Q: Which surface of the target does the binder cover?

A: A helix face and a neighboring strand on a GNAT family acetyltransferase from Micromonospora. The binder, a nanobody, reaches them with CDR2 and CDR3. All structures and binding effects here are computed, not measured, and may be mistaken.

Q: The target is: MGVFVVDKPDRPGELAACAVGTIDRRLGGPTNPSGLTGYVYNVVTDPGCRRRGYSRACLEALLEWFAGRGVRKIDLRASADGEPLYRSLGFVAVSGPTMRLNLPPR

The starting binder, our first template, is: QVQLVESGGGLVQAGGSLRLSCAASGRTDSIKIFGWFRQAPGKEREFVAAIYWYTGITYYADSVKGRFTISRDNAKNTVYLQMNSLKPEDTAVYYCAASEKVYTIGLFIVNIDYWGQGTQVTVSS

Here is the predicted structure of the unmutated complex.
Amino acid sequence: MGVFVVDKPDRPGELAACAVGTIDRRLGGPTNPSGLTGYVYNVVTDPGCRRRGYSRACLEALLEWFAGRGVRKIDLRASADGEPLYRSLGFVAVSGPTMRLNLPPR
Amino acid sequence: QVQLVESGGGLVQAGGSLRLSCAASGRTDSIKIFGWFRQAPGKEREFVAAIYWYTGITYYADSVKGRFTISRDNAKNTVYLQMNSLKPEDTAVYYCAASEKVYTIGLFIVNIDYWGQGTQVTVSS
Repeated sequence: MGVFVVDKPDRPGELAACAVGTIDRRLGGPTNPSGLTGYVYNVVTDPGCRRRGYSRACLEALLEWFAGRGVRKIDLRASADGEPLYRSLGFVAVSGPTMRLNLPPR
Repeated sequence: QVQLVESGGGLVQAGGSLRLSCAASGRTDSIKIFGWFRQAPGKEREFVAAIYWYTGITYYADSVKGRFTISRDNAKNTVYLQMNSLKPEDTAVYYCAASEKVYTIGLFIVNIDYWGQGTQVTVSS
């Protein structure tokens, strides 16, 4: 698990932004022979710290972490607020609906 | 066990250009961040530029943004600093730096694991 943060400049120890990523090993294929897939989540910016590049800095560190571990395929679920940032980093929308099955409790 | 060797420093007139090189040797596959720092006489060492090794994303101090360019050559394990429009205020010893861990660069000084010995840059008016 990779975790990258920025503290508030005037309040050390209090977070301005955070990005978290994980690496899964899946079956390899022609487009991803290693089968390594990164997933980005917990991309958070404190409301008072927005538009200062903090989330971008966290994501750029996380992307370097993925690349250094041999991860070339990186997925995320974009919120509407986050989508412009992700596109600026090179993320593109992929086709196909997201689907979920909720099994009943035992 | 990484060694960093800088080259390309020297004397140049204001408005001129220099290109610094930093060759890395040893166990360089562990390096995630390369950077340049500088120290003028009687001042603290200050951040100049950094590059993430694998993605190539770059960061600059405000004082050099638009004038200096950091780049890398992965095949040669070498980092460059192209310095254009040099000013007397750029006079300093320039240090190559490297980190084995990824840190968020943008807003903070990263922890440095390896330093070069430095190369002098002198900009005359």

How are residues named?

A: Numbering is sequential along each chain, with no antibody scheme. Mutated residues are always the binder's, and their listed partners are the target's.

Q: In CDR2, Tyr52 rests on the helix at Glu60, Ala61 and Glu64, and Tyr59 hydrogen-bonds to Glu60. Does p.Tyr52Trp + p.Tyr59Phe weaken or strengthen the association?

A: It is predicted to weaken it. No reliable pose emerges. Tryptophan may be too bulky, and phenylalanine lacks the bonding hydroxyl.

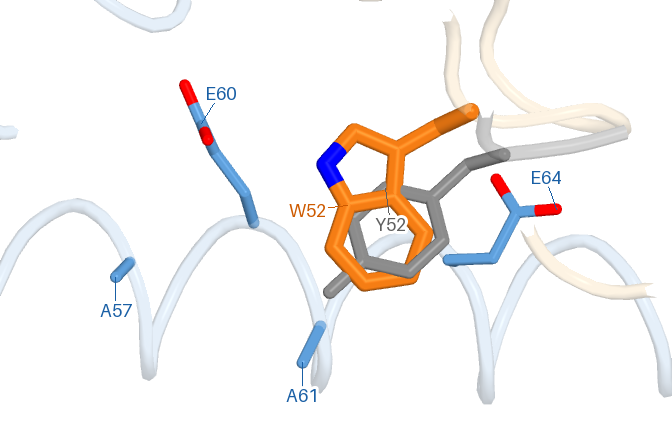
p.Tyr52Trp near target Glu60, Ala61 and Glu64, with the old side chain gray, the new one orange and target residues blue. Dashes in these pictures mark polar contacts in a single prediction; the discussion ignores those that don't recur across predictions.

Q: Thr55 hydrogen-bonds to Glu64 through side chain and backbone, and Ile57 touches Glu60. With p.Thr55Leu + p.Ile57Phe, does the binder become less sticky?

A: No, it is modelled as far stickier, and this becomes the template. Leu55 keeps the backbone bond and adds Leu63 and Ala67, while Phe57 adds Leu63 and Leu89. Covering this nonpolar patch probably outweighs the lost side-chain bond.

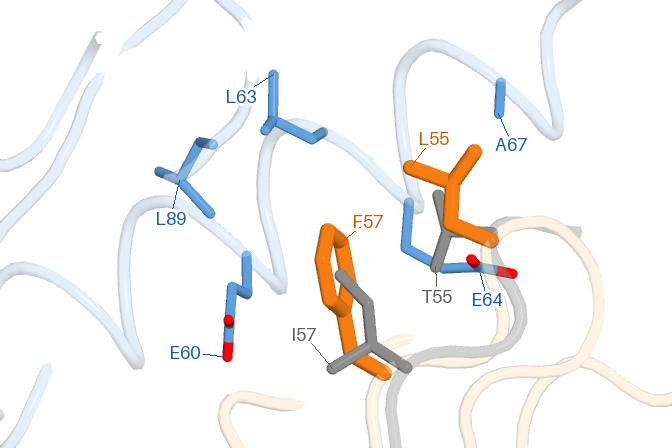
p.Thr55Leu + p.Ile57Phe near target Leu63, Ala67 and Leu89.

Q: In CDR3, Val102 touches Phe4, Ala61 and Glu64, and Leu107 touches Val6, Pro9 and target Tyr54. Does p.Val102Ile + p.Leu107Met give better affinity than the template?

A: No, predicted affinity is about equal, so the template stays. Ile102 adds Trp65 and Met107 loses Pro9. Both sites seem to accept a similar hydrophobic residue.

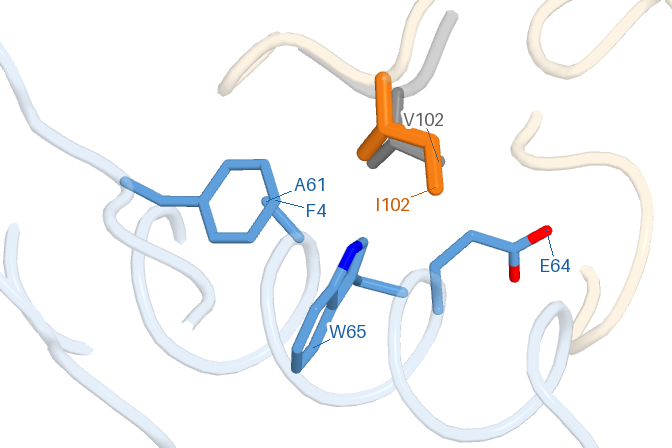
p.Val102Ile near target Phe4 and Trp65.

Q: Leu55 and Phe57 cover the Leu63 patch, while Gly106 and Ile112 have no steady partner. Is p.Leu55Ile + p.Phe57Ser + p.Gly106Gln + p.Ile112Leu beneficial, detrimental or neutral?

A: Neutral in the prediction, and not kept. Ile55 still touches Leu63, Ser57 hydrogen-bonds to Glu60, and Gln106 bonds to the Asp7 backbone. These polar contacts may offset the missing ring.

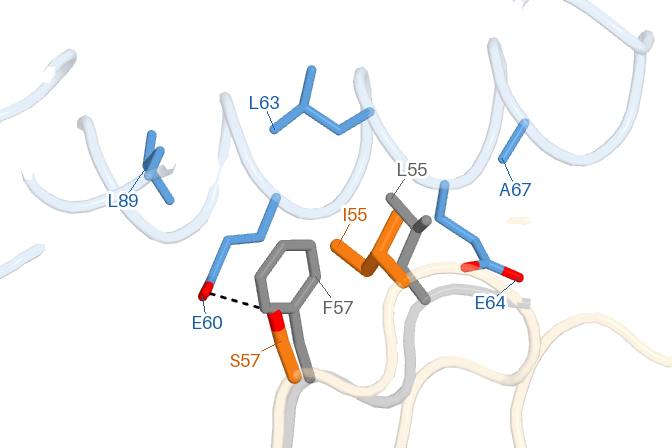
p.Leu55Ile + p.Phe57Ser near target Glu60 and Leu63.

Q: Phe57 lies against Glu60, Leu63 and Leu89, and Leu107 against Val6, Pro9 and target Tyr54. Does p.Phe57Arg + p.Leu107Gly cost any binding?

A: Yes, much predicted binding is lost. The pose becomes uncertain, perhaps because two hydrophobic contacts go at once.

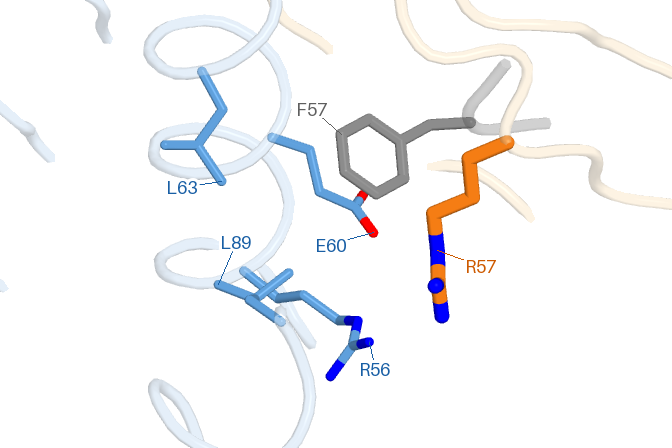
p.Phe57Arg near target Glu60, Leu63 and Leu89.

Q: Binder Tyr54 covers Glu64, Ala67 and Gly68. Changing it along with Phe57, Leu107 and the contact-free Gly106, does p.Tyr54Asn + p.Phe57Ile + p.Gly106Gln + p.Leu107Ala weaken or strengthen the association?

A: It greatly weakens the computed association. No placement is convincing, plausibly because three contacting side chains shrink together.

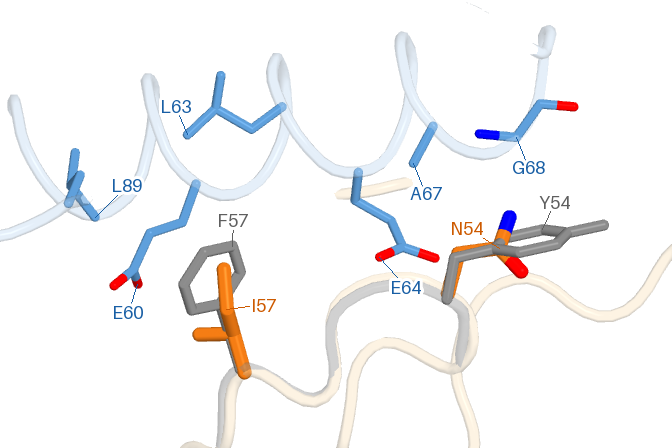
p.Phe57Ile + p.Tyr54Asn laid onto the template's pose, near target Leu63, Glu64 and Ala67.

Q: Trp53 bonds to Glu64 through its backbone, and Ile105 has no steady contact. Is the binder less sticky with p.Trp53Arg + p.Ile105Leu?

A: No, it is predicted to be stickier, and this is the new template. Arg53 keeps the backbone bond, Leu105 finds no partner, and binder Tyr59 loses its Glu60 bond. Positive charge may suit this acidic helix, but no salt bridge appears and the contacts don't explain the gain.

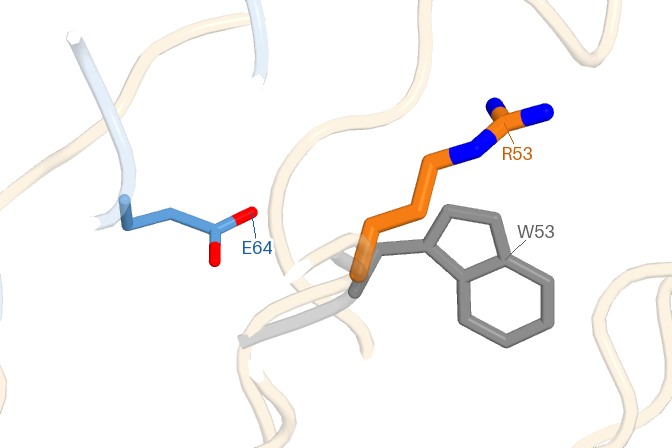
p.Trp53Arg near target Glu64.

Q: Leu55 touches Leu63, Glu64 and Ala67, while Thr104 bonds to the strand's backbone at Val5 and touches Ala57 and Cys58. Does p.Leu55Ile + p.Thr104Ser improve affinity?

A: No, expected affinity is far poorer. Ile55 keeps its partners, but Ser104 loses the Val5 bond and the pose shifts. Threonine's methyl may hold its hydroxyl in position.

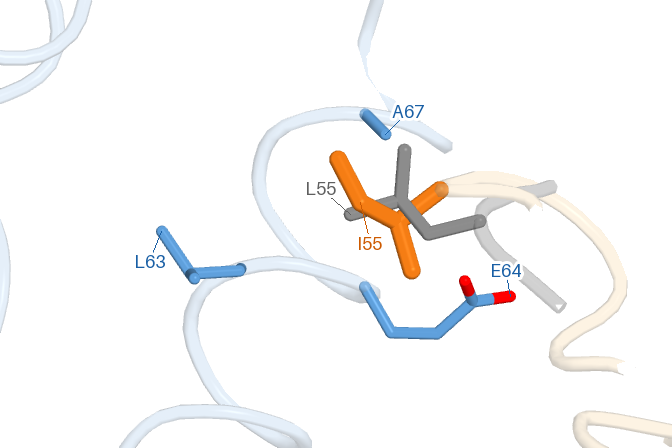
p.Leu55Ile near target Leu63, Glu64 and Ala67.

Q: Leu55 and Phe57 meet the Leu63 patch, Leu107 now touches just Val6, and Gly106 is free. Which label fits p.Leu55Ile + p.Phe57Glu + p.Gly106Asn + p.Leu107Ala: beneficial, detrimental or neutral?

A: Strongly detrimental, as modelled. No trustworthy pose remains. Glu57 might repel target Glu60, and Ala107 offers little to pack with.

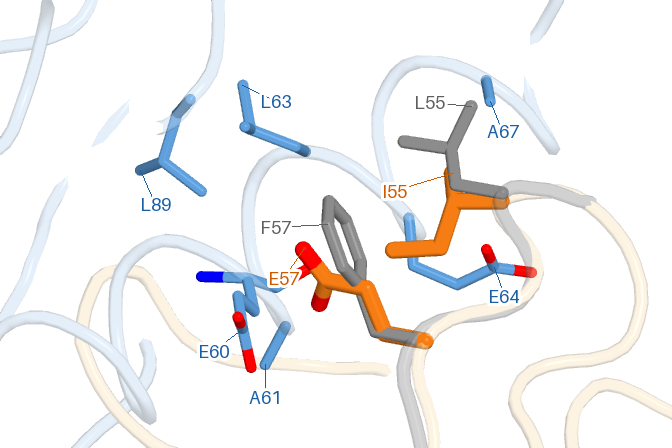
p.Leu55Ile + p.Phe57Glu laid onto the template's pose, near target Glu60 and Leu63.

Q: Tyr52 and Arg53 hold the helix, Val102 sits by Phe4 and Ala61, and Leu107 by Val6. Does p.Tyr52Phe + p.Arg53Pro + p.Val102Glu + p.Leu107Tyr cost binding?

A: Yes, the predicted loss is large. Phe52 keeps its contacts and Tyr107 moves to target Tyr54, but Pro53 has no backbone NH to offer Glu64. Glu102 gains a hydrogen bond to Trp65 and a salt bridge with Arg69, yet leaves Ala61 and Glu64. The new bonds apparently cannot repay the losses.

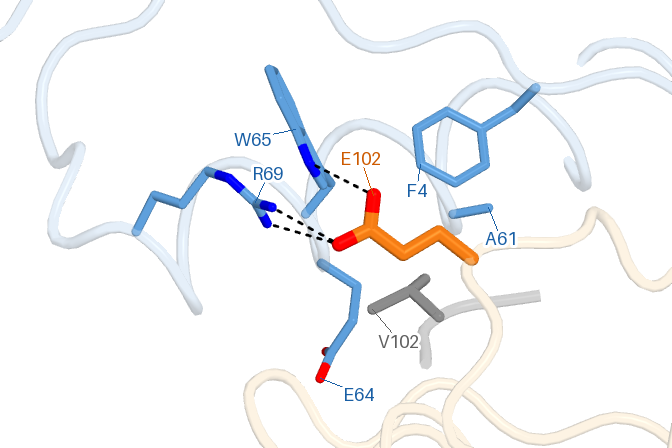
p.Val102Glu near target Phe4, Trp65 and Arg69.

Q: Binder Tyr54 and Leu55 both lie on Glu64 and Ala67. Does p.Tyr54Thr + p.Leu55Lys weaken or strengthen the association?

A: It weakens it sharply in the model. The binder has no dependable pose, probably because a small polar residue and a charged one cover this surface poorly.

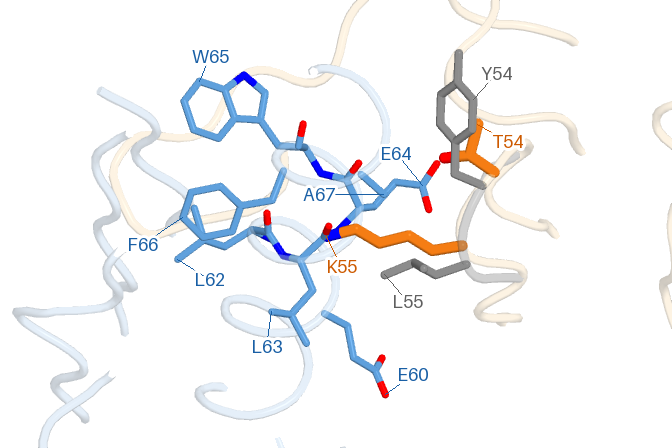
p.Tyr54Thr + p.Leu55Lys laid onto the template's pose, near target Leu63, Glu64 and Ala67.

Q: Tyr52 spans Glu60, Ala61 and Glu64, and Gly106 has no steady partner. Does p.Tyr52Leu + p.Gly106Asn make the binder less sticky?

A: Yes, far less sticky by prediction. Asn106 bonds to the Asp7 backbone, but Leu52 reaches only Glu64, and binder Leu107 leaves Val6. A flat ring seems to span the helix better.

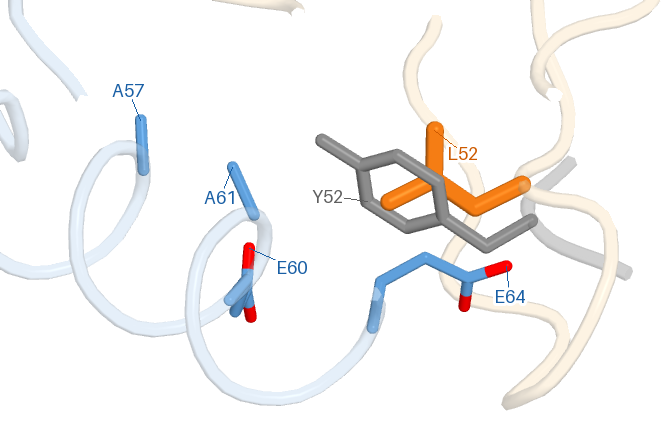
p.Tyr52Leu near target Glu60, Ala61 and Glu64.

Q: Leu55 and Phe57 share Leu63, while Glu100 and Val110 lack steady contacts. Does p.Leu55Ile + p.Phe57Ile + p.Glu100Ser + p.Val110Thr give better affinity?

A: No, computed affinity is much poorer. Ile55 loses Ala67, Ile57 keeps only Glu60, and binder Thr104 loses its Val5 bond. Both loops appear to loosen.

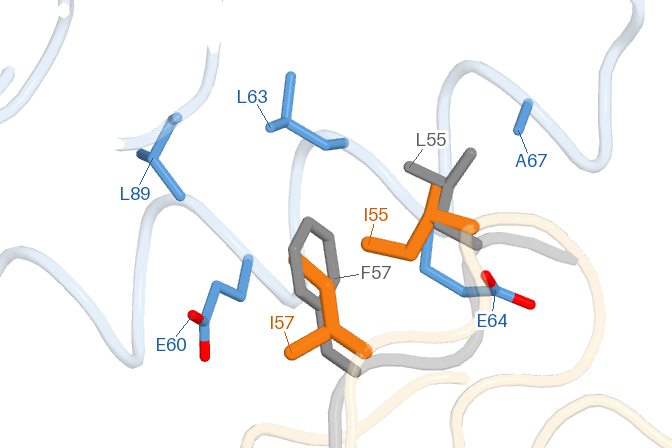
p.Leu55Ile + p.Phe57Ile near target Glu60, Leu63 and Leu89.

Q: Binder Tyr54 rests on Glu64, Ala67 and Gly68, and Thr104 bonds to Val5. Is p.Tyr54Glu + p.Thr104Glu beneficial, detrimental or neutral?

A: Heavily detrimental, the predictions say. The pose is unresolved. Glu54 could repel target Glu64, and Glu104 cannot donate threonine's hydrogen bond.

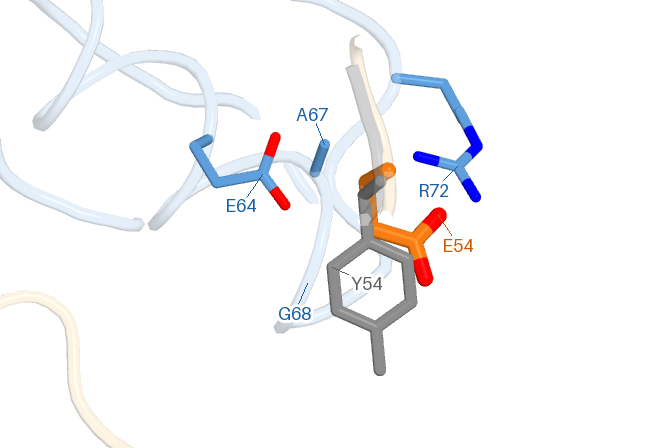
p.Tyr54Glu near target Glu64, Ala67 and Gly68.

Q: Tyr52 lies between Glu60 and Glu64, and the Arg53 backbone bonds to Glu64. Does p.Tyr52Asp + p.Arg53Lys cost anything?

A: Yes, a great deal of predicted binding. No credible pose forms. Lysine preserves the charge, so the likelier cause is an acid replacing a ring between two target acids.

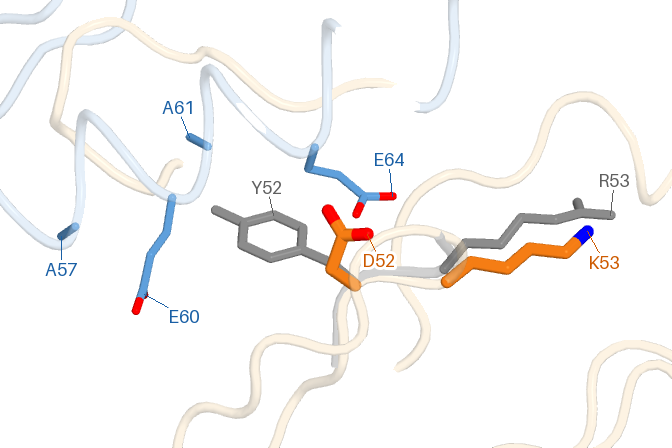
p.Tyr52Asp + p.Arg53Lys laid onto the template's pose, near target Glu60 and Glu64.

Q: Lys32 in CDR1 only grazes Glu64, and Thr58, Ile109 and Val110 have no steady partners. Does p.Lys32Ala + p.Thr58Ala + p.Ile109Leu + p.Val110Glu weaken or strengthen the association?

A: It strengthens the modelled association and becomes the template. None of the four gains a contact. Binder Tyr59 regains Glu60 and Val102 reaches Trp65, while Phe57 leaves Leu63 and Thr104 leaves Ala57 and Cys58. These mixed shifts give no clear explanation.

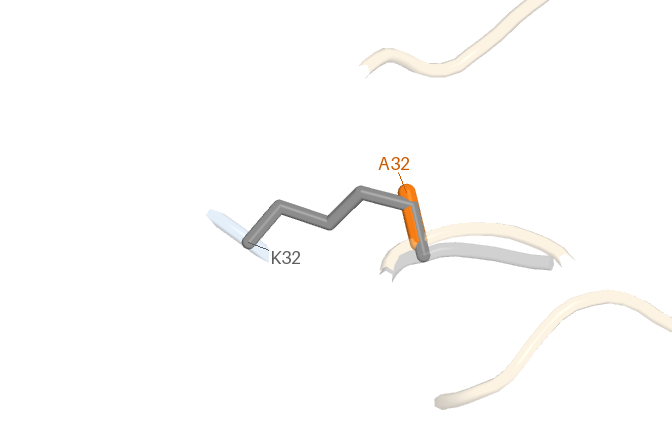
p.Lys32Ala, with no target residue close enough to draw.

Q: Binder Tyr52 and Tyr54 cover the helix from Glu60 to Gly68. With p.Tyr52Arg + p.Tyr54Arg, is the binder less sticky?

A: Yes, it is expected to be much less sticky. Both arginines keep the old partners and Arg54 forms a salt bridge with Glu64, but binder Arg53 loses its backbone bond. Flexible chains may fit less snugly than rings, and three consecutive arginines may repel one another.

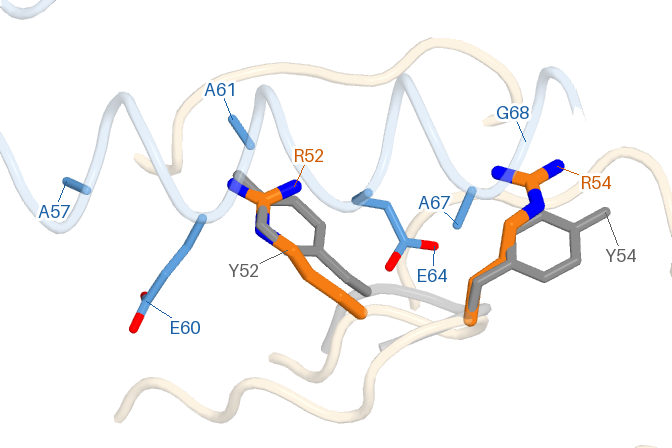
p.Tyr54Arg + p.Tyr52Arg near target Glu60, Glu64 and Ala67.

Q: Gly56 only brushes Glu64, while Thr104 bonds to Val5 and now touches Val6. Does p.Gly56Ser + p.Thr104Ala give better affinity?

A: No, far poorer predicted affinity. Ser56 has no steady contact, and Ala104 hardly meets the strand. The missing hydroxyl probably matters, though losing glycine could also strain CDR2.

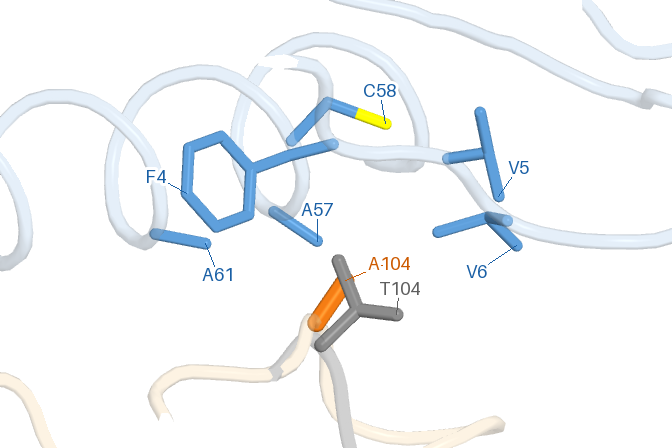
p.Thr104Ala near target Val5, Val6 and Ala57.

Q: Binder Tyr54 reaches Glu64, Ala67 and Gly68, and Leu55 reaches Leu63, Glu64 and Ala67. Is p.Tyr54Asn + p.Leu55Val beneficial, detrimental or neutral?

A: Detrimental in the model. Asn54 adds a hydrogen bond to Glu64 but loses Gly68, and Val55 loses Ala67. Binder Arg53 and Thr104 also lose their hydrogen bonds. Shorter side chains seem to seat the binder less well.

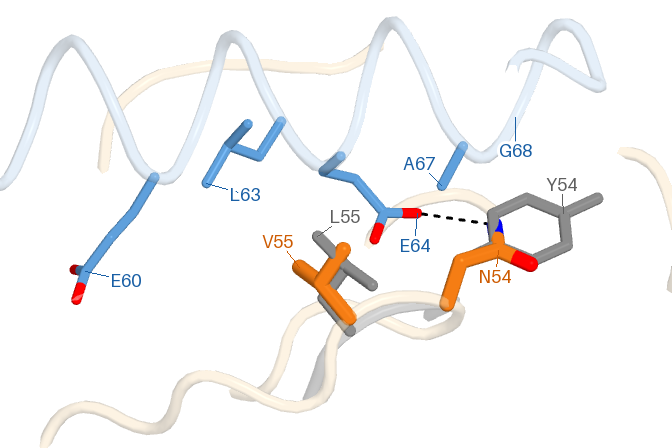
p.Tyr54Asn + p.Leu55Val near target Glu64, Ala67 and Gly68.

Q: Which design is best overall?

A: The template carrying p.Lys32Ala + p.Trp53Arg + p.Thr55Leu + p.Ile57Phe + p.Thr58Ala + p.Ile105Leu + p.Ile109Leu + p.Val110Glu. It has a confident modelled interface and is predicted to bind far better than the start.

Its sequence is: QVQLVESGGGLVQAGGSLRLSCAASGRTDSIAIFGWFRQAPGKEREFVAAIYRYLGFAYYADSVKGRFTISRDNAKNTVYLQMNSLKPEDTAVYYCAASEKVYTLGLFLENIDYWGQGTQVTVSS

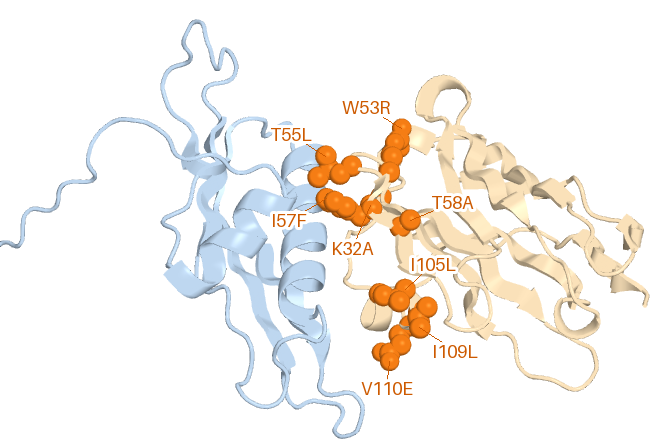
The final complex, with the target pale blue, the binder pale orange and side chains that differ from the start as orange spheres.

Q: What does this target want from a binder?

A: The predictions favor a CDR2 whose backbone at 53 to 55 hydrogen-bonds to target Glu64, with tyrosines at 52 and 54 lying on the helix. They favor Leu55 and Phe57 over the target's Leu63, Ala67 and Leu89 patch, although a variant with Ile55 and Ser57 holds level. Binder Tyr59 supplies a bond to Glu60. In CDR3, they favor valine or isoleucine at 102 beside target Phe4, and threonine at 104 for the Val5 backbone.

They disfavor acids at binder positions 52, 54 and 57, proline at 53, and shrinking several packing residues together, and a new salt bridge does not appear to make up for a poorer fit. Because every variant combines mutations, each single-position preference remains an inference.